Designing a minibinder for a DUF1878 domain-containing protein

Target, a DUF1878 domain-containing protein from Eubacteriales: MSFKELTKYRMQLLKVLSEKEFSLDFHIFAMEAVQDAQYISEEDAENVAKLIVDCANAGDGEDEIIEKARFKVDYEKYVFGVKKALYGLGVEDGRVENLMSLYKEDLMNAFNHGWSAECVAENMNDDY

Starting binder, 86 residues: KKFFKKASKEESPILKTVVEILSDIVDELFKETGDNDIVDEFLAENIIEHLKEMAEMLENGMSKDETKEEIKELIIEEVKEYGKKR

Co-folded model of the target and the binder:
């Protein structure tokens, strides 16, 4: 996606959300959440934006949308952090991807229980 | 994380105005600068930085036109500084 396309996409998101009765702070949150996900990947940014719009169209309130979007962004940051920790342990690229796939459900559980990314990476690497 | 406060009844009209201003500025800058990687990258990364500022300017009684001109000039200066550092 080009920078012009990204800018136009973000302006469309603002326009869609401005047709709802959301606060200014909510619009800032929405744009920051999409931008935070962009630092992970373009796919994550698109998924966060879609989540926000879908929730808004479903009639969810600001607090509910913020909670869902924040969880999604935080989880994707956590997953990225686990990958970085595995690289820090010297794990090869191919093995990193295998471990992330193998432990996908365990990653969600660890995230929900507050395990650090470093702790999770050490356990994943030690198991295999 | 930013603190969120409950939506006020007056924020909806101001926010629509803010979005209209930003849309106009973006369209004008793309038209005036054409295919310019520095402008395009700067806008993609920084367009939202002025949302709160524009809302405050309008709440403080600035007109839509005054707010647009002031923010557009500020963005133009920021883009120039971005290009020097790049």

The site is largely helical, mixing greasy target residues such as Met11, Leu14, Leu24 and Met31 with charged ones such as Lys4, Arg10 and Lys15. The binder meets it with two helices and nearby loops. All structures and binding outcomes here are computed predictions, with no measurements behind them. Every change is made to the binder's running best, initially the starting sequence.

1. Problem: True or false: the A7G, L22F variant is predicted to outperform the running best. Solution: False, it would underperform. The binder's loop residue Ala7 rests on the target's Ser23, and Leu22 in the first helix on the target's Met11. The variant has no reliable pose; a looser loop or a crowding ring could be responsible.

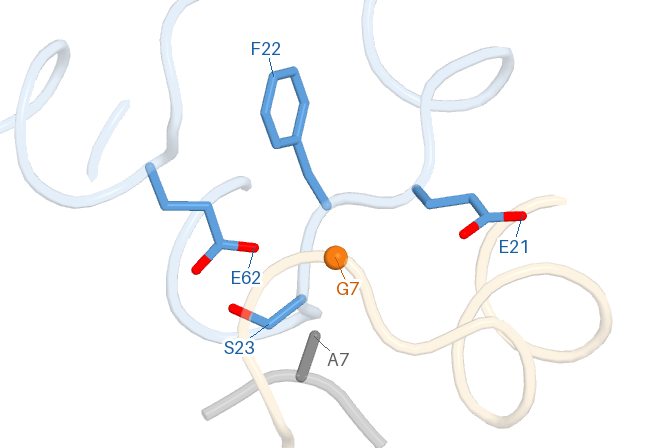
A7G near target Glu21, Phe22 and Ser23, with the old side chain gray, the new one orange and target residues blue. Here and below, any dashes link polar atoms that lie close in one sampled model; only those that persist from model to model count as bonds in the text.

2. Problem: Does L51R weaken or strengthen predicted binding? Solution: It weakens it greatly. Leu51, in the binder's second helix, grazes the target's Leu14, Leu24 and Ile28. With arginine, no dependable pose emerges, suggesting that this greasy patch poorly accommodates a long, charged side chain.

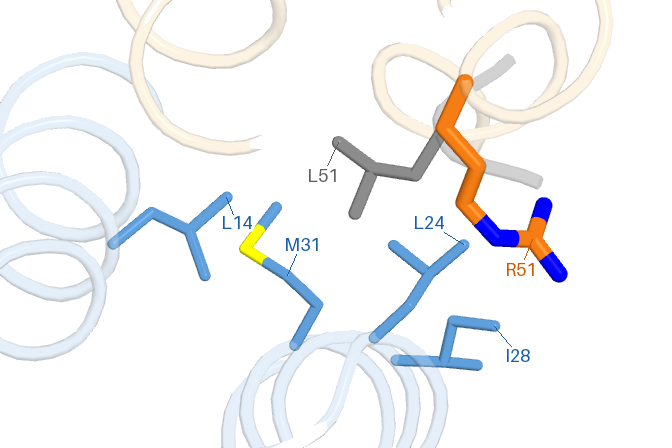
L51R beside target Leu14, Leu24, Ile28 and Met31.

3. Problem: Were the binder to carry K2L, how would it fare in the model? Solution: Likely on par with the running best, which stays. Neither lysine nor leucine at this loop position holds a lasting target contact.

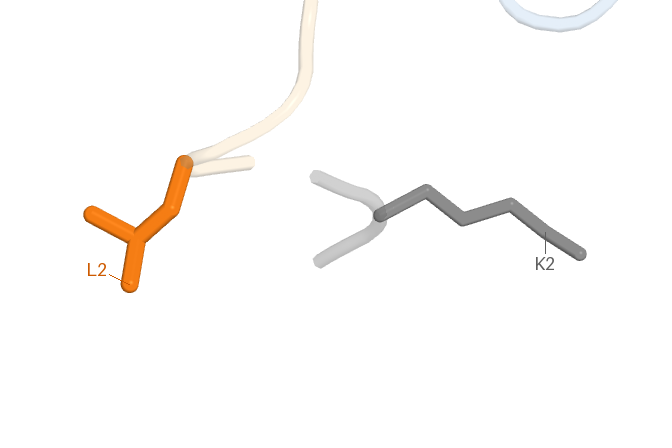
K2L, with no target residue close enough to draw.

4. Problem: Would the E11F, A44I variant be expected to beat the running best? Solution: Probably not; it would fall short. The binder's Glu11 only brushes the target's Leu24, while Ala44 sits against the target's Phe3 and hydrogen-bonds through its backbone to Thr7 and Arg10. Branched isoleucine may disrupt that close approach, but the pose is uncertain and E11F could also contribute.

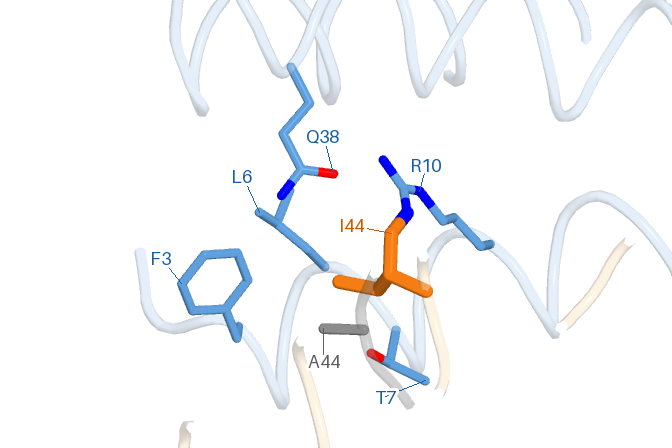
A44I near target Phe3, Thr7 and Arg10.

5. Problem: What's the predicted binding verdict on D35E? Solution: Indifferent: no real change. Both acids form a salt bridge from the binder's loop to the target's Lys4, so the extra length seems immaterial. Asp35 stays.

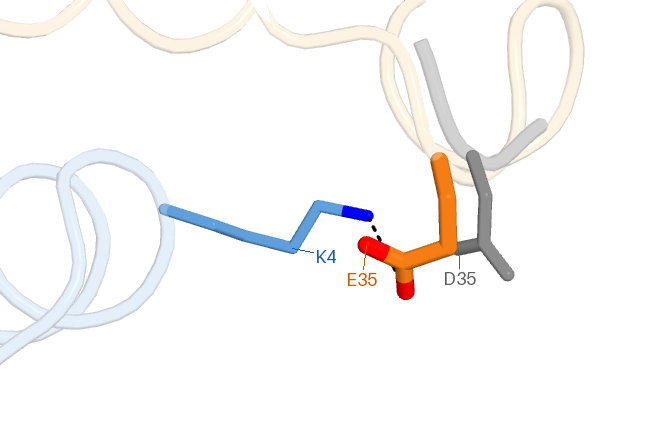
D35E beside target Lys4.

6. Problem: What happens to modelled binding with E11G and E45K? Solution: It's roughly unchanged, and neither is kept. Gly11 gives up a faint touch on the target's Leu24, and Lys45, like glutamate, only skims the target's Gln35. A new salt bridge from the binder's Lys52 to the target's Asp25 brings no net benefit.

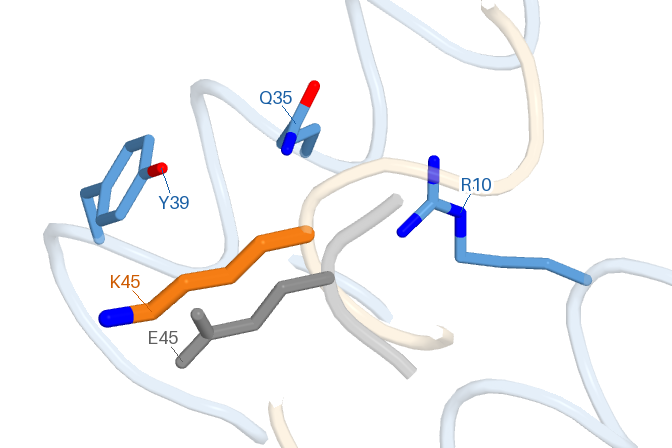
E45K near target Arg10, Gln35 and Tyr39.

7. Problem: True or false: the E11R, L51W variant is predicted to outperform the running best. Solution: False, it would underperform. Both positions lie lightly against the target's Leu24 beforehand, and the variant cannot be placed with confidence. Together with L51R, this hints at limited room around position 51, although E11R clouds the inference.

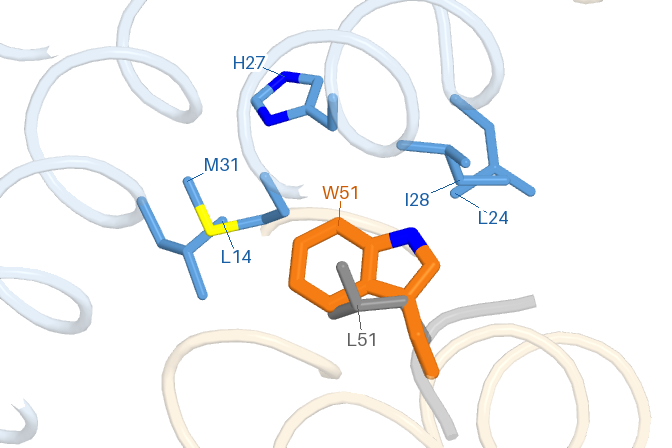
L51W among target Leu14, Leu24, His27, Ile28 and Met31.

8. Problem: Do K1E and V19W weaken or strengthen predicted binding? Solution: They weaken it. The binder's Lys1 has no stable contact, whereas Val19 in the first helix nestles against the target's Leu14, Lys15 and Ser18. Tryptophan may be too large there, though no trustworthy pose is available to show it.

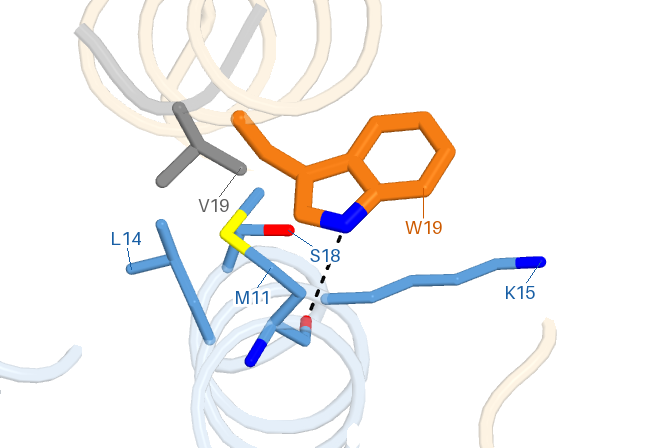
V19W near target Met11, Leu14, Lys15 and Ser18.

9. Problem: Were the binder to carry L15M, how would it fare in the model? Solution: Likely better, and it becomes the running best. Leu15, in the first helix, lies against the target's Leu24; methionine keeps that contact and adds His27. Its flexible, unbranched chain may fit this surface more closely.

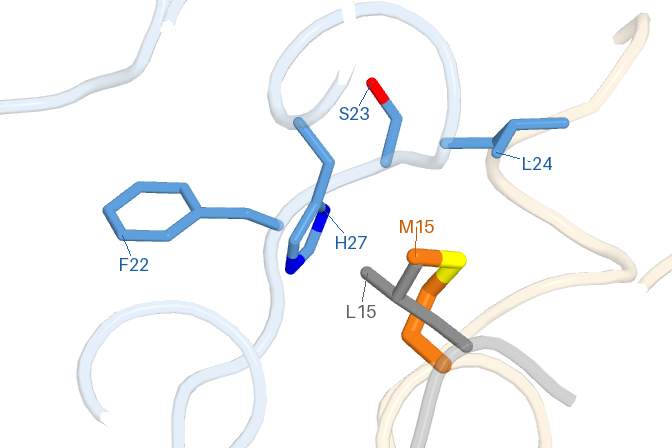
L15M beside target Phe22, Ser23, Leu24 and His27.

10. Problem: Would the F4K, E45K variant be expected to beat the running best? Solution: Probably not; they'd be even, so neither change is retained. Position 4 has no persistent contact with either side chain, and position 45 merely trades a glancing touch on the target's Gln35 for one on its Phe3.

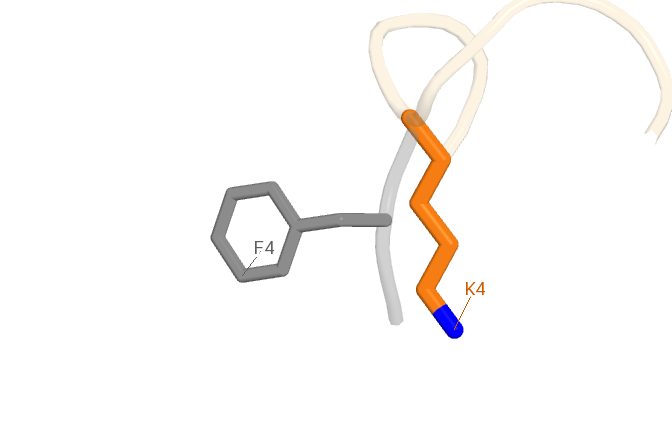
F4K, with no target residue within drawing range.

11. Problem: What's the predicted binding verdict on K16E? Solution: Indifferent: no real change. The binder's Lys16 forms a salt bridge with the target's Glu19, while glutamate rests on the target's Ser18 instead. The bridge seems dispensable, though Lys16 stays.

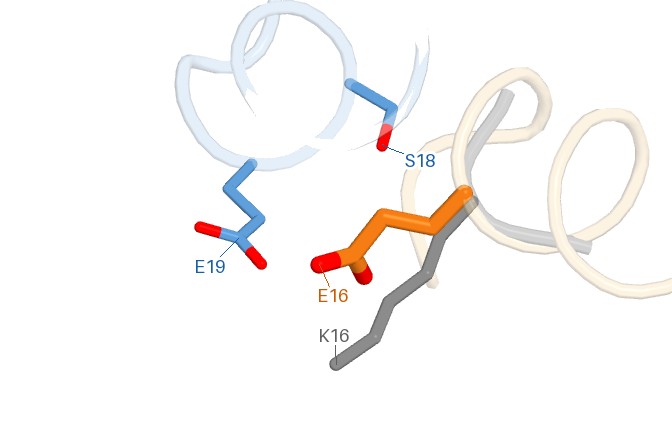
K16E beside target Ser18 and Glu19.

12. Problem: What happens to modelled binding with K6N and V26A? Solution: It gets much weaker. Position 6 stays clear of the target. Val26 in the first helix presses on the target's Thr7 and Met11, but alanine scarcely reaches Thr7, and the binder's Val19 and Phe30 also lose contacts. Lost hydrophobic bulk is the likelier cause, though it is not tested alone.

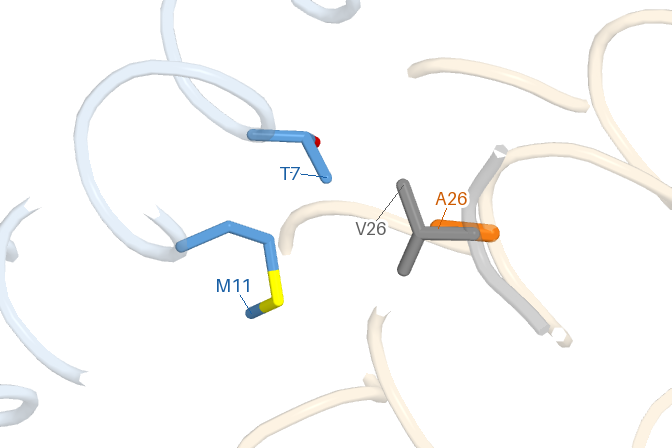
V26A near target Thr7 and Met11.

13. Problem: True or false: the F30L, I48K variant is predicted to outperform the running best. Solution: True, it would, and both changes carry forward. The pose shifts: where Phe30 lies on the target's Lys4, Thr7 and Lys8, Leu30 meets its Met1 and Phe3. Lys48 keeps isoleucine's contact with the target's Met31, adds Ile28 and Glu32, and hydrogen-bonds to Gln35. Lysine's greasy stem and charged tip plausibly suit that mixed surface, but the credit cannot be divided.

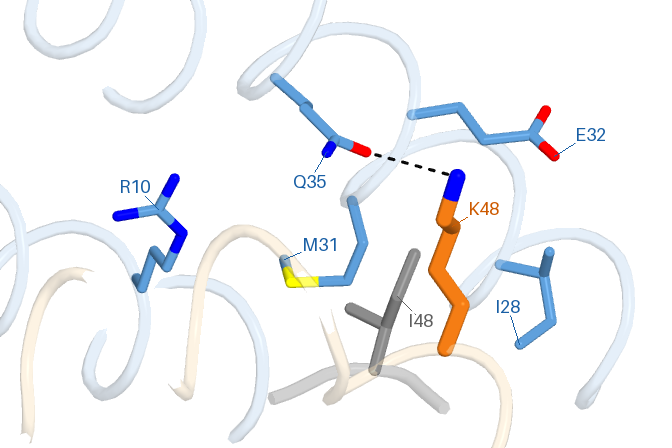
I48K among target Ile28, Met31, Glu32 and Gln35.

14. Problem: Do K1S and M15L weaken or strengthen predicted binding? Solution: They weaken it greatly. Position 1 remains off the target. Leu15 keeps methionine's contacts with the target's Leu24 and His27 and adds Ser23, while the binder's Ala55 loses Leu24. These contacts hardly explain so large a drop, but its direction agrees with the earlier preference for methionine.

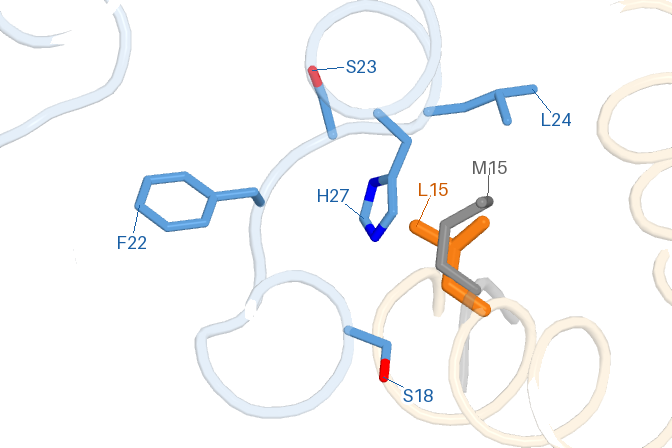
M15L beside target Ser23, Leu24 and His27.

15. Problem: Were the binder to carry K1Q and E45R, how would it fare in the model? Solution: Likely better, and this is the new running best. Gln1 makes no steady contact, and Arg45, like glutamate, just grazes the target's Gln35. Elsewhere, the binder's Lys16 meets the target's Glu19 and Leu43 its Thr7, while the binder's Asp40 nears the like-charged target Glu42. The contacts leave the gain largely unexplained.

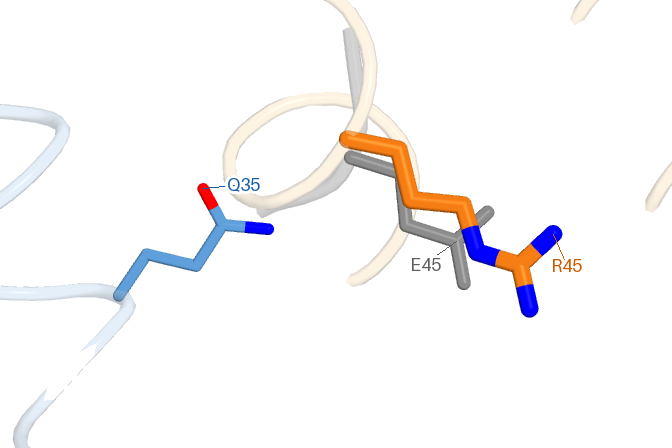
E45R near target Gln35.

16. Problem: Would the I47M, K52R variant be expected to beat the running best? Solution: Probably not; they'd be even, and neither change is adopted. In the second helix, Met47 covers the target's Leu14 and Met31 just as isoleucine does. Arg52 keeps lysine's contact with the target's Ile28 and adds Leu24, which the binder's Ala55 loses. Similar chemistry seems to serve equally well.

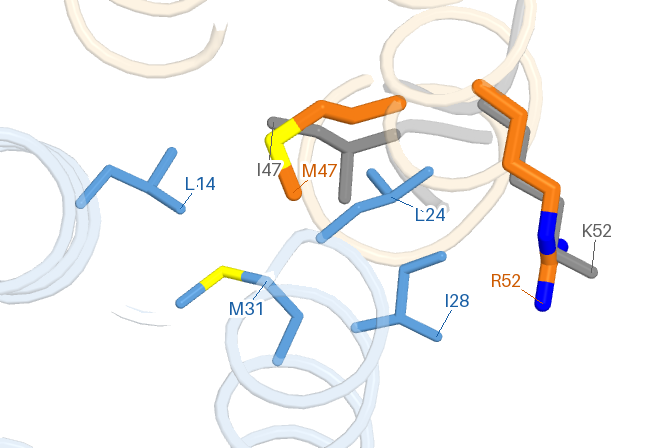
I47M and K52R beside target Leu14, Leu24, Ile28 and Met31.

17. Problem: What's the predicted binding verdict on S12A and L30F? Solution: Unfavorable: much weaker binding. Ala12 loses serine's contact with the target's Glu21. Phe30 leaves the target's Met1 and Phe3 for Lys4, Thr7 and Lys8, and the pose shifts. Several starting hydrogen bonds return, but the binder's Val26 and Asn36 lose the target's Phe3. This suggests leucine supports the preferred pose, though S12A may share the blame.

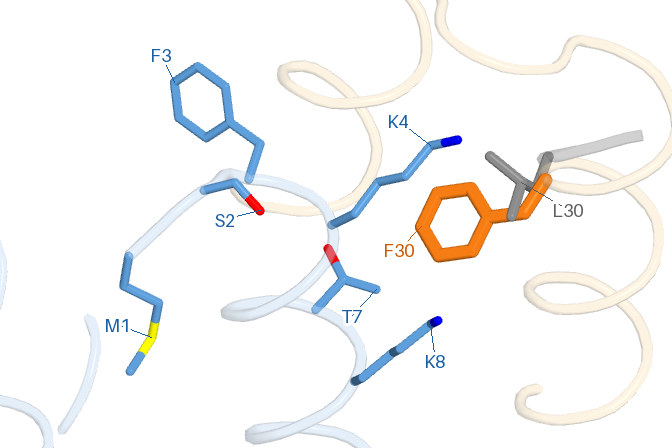
L30F near target Met1, Phe3, Lys4, Thr7 and Lys8.

18. Problem: What happens to modelled binding with K5Y and T33A? Solution: It gets much weaker. Neither position holds a steady target contact before or after, yet the pose moves. The binder's Ser12 loses the target's Glu21, Val26 its Phe3, and Leu30 its Met1. The effect appears indirect, and its origin is unclear.

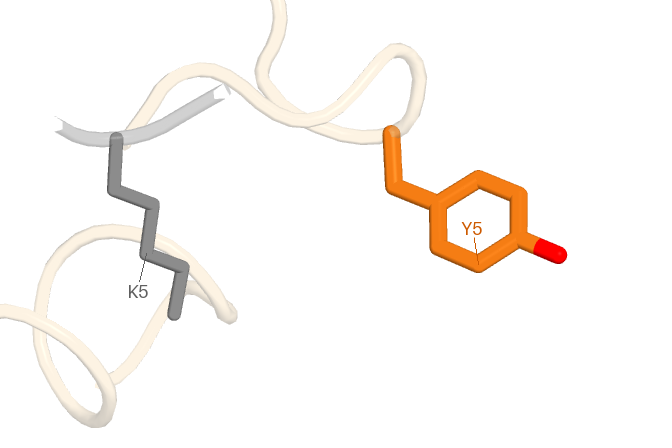
K5Y, with no target residue near enough to show.

The best design overall is variant 15, carrying K1Q, L15M, F30L, E45R and I48K. It has a confidently modelled interface and is predicted to bind far better than the start.

Final sequence: QKFFKKASKEESPIMKTVVEILSDIVDELLKETGDNDIVDEFLARNIKEHLKEMAEMLENGMSKDETKEEIKELIIEEVKEYGKKR

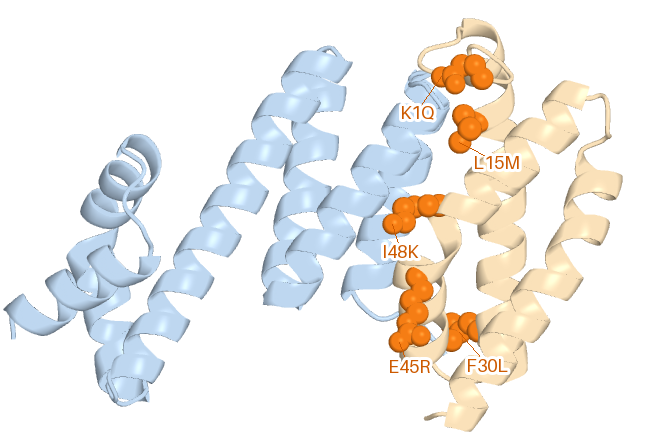
The final complex, with the target pale blue, the binder pale orange and side chains that differ from the start as orange spheres.

For this target, the predictions favor medium-sized hydrophobic side chains along both binder helices. In the first, Met15 covers the target's Leu24 and His27, Val19 its Leu14, Leu22 its Met11, and Val26 and Leu30 its Phe3. In the second, Leu43 meets the target's Thr7, Arg10 and Met11, and isoleucine or methionine at 47 covers its Leu14 and Met31.

Polar partners complete the modelled interface. The binder's Asn36 hydrogen-bonds to the target's backbone at Ser2 and Lys4, Asp37 and Asp40 pair with the target's Lys4 and Arg10 respectively, and Ala44's backbone and Lys48 hydrogen-bond to the target's Gln35.

The predictions argue most directly against arginine at binder position 51. With less certainty, because the changes come in pairs, they disfavor extra bulk at 19, 22, 30, 44 and 51, alanine at 26, and leucine at 15. They also favor leaving Lys5 and Thr33 in place, since even positions without target contacts can matter to the pose.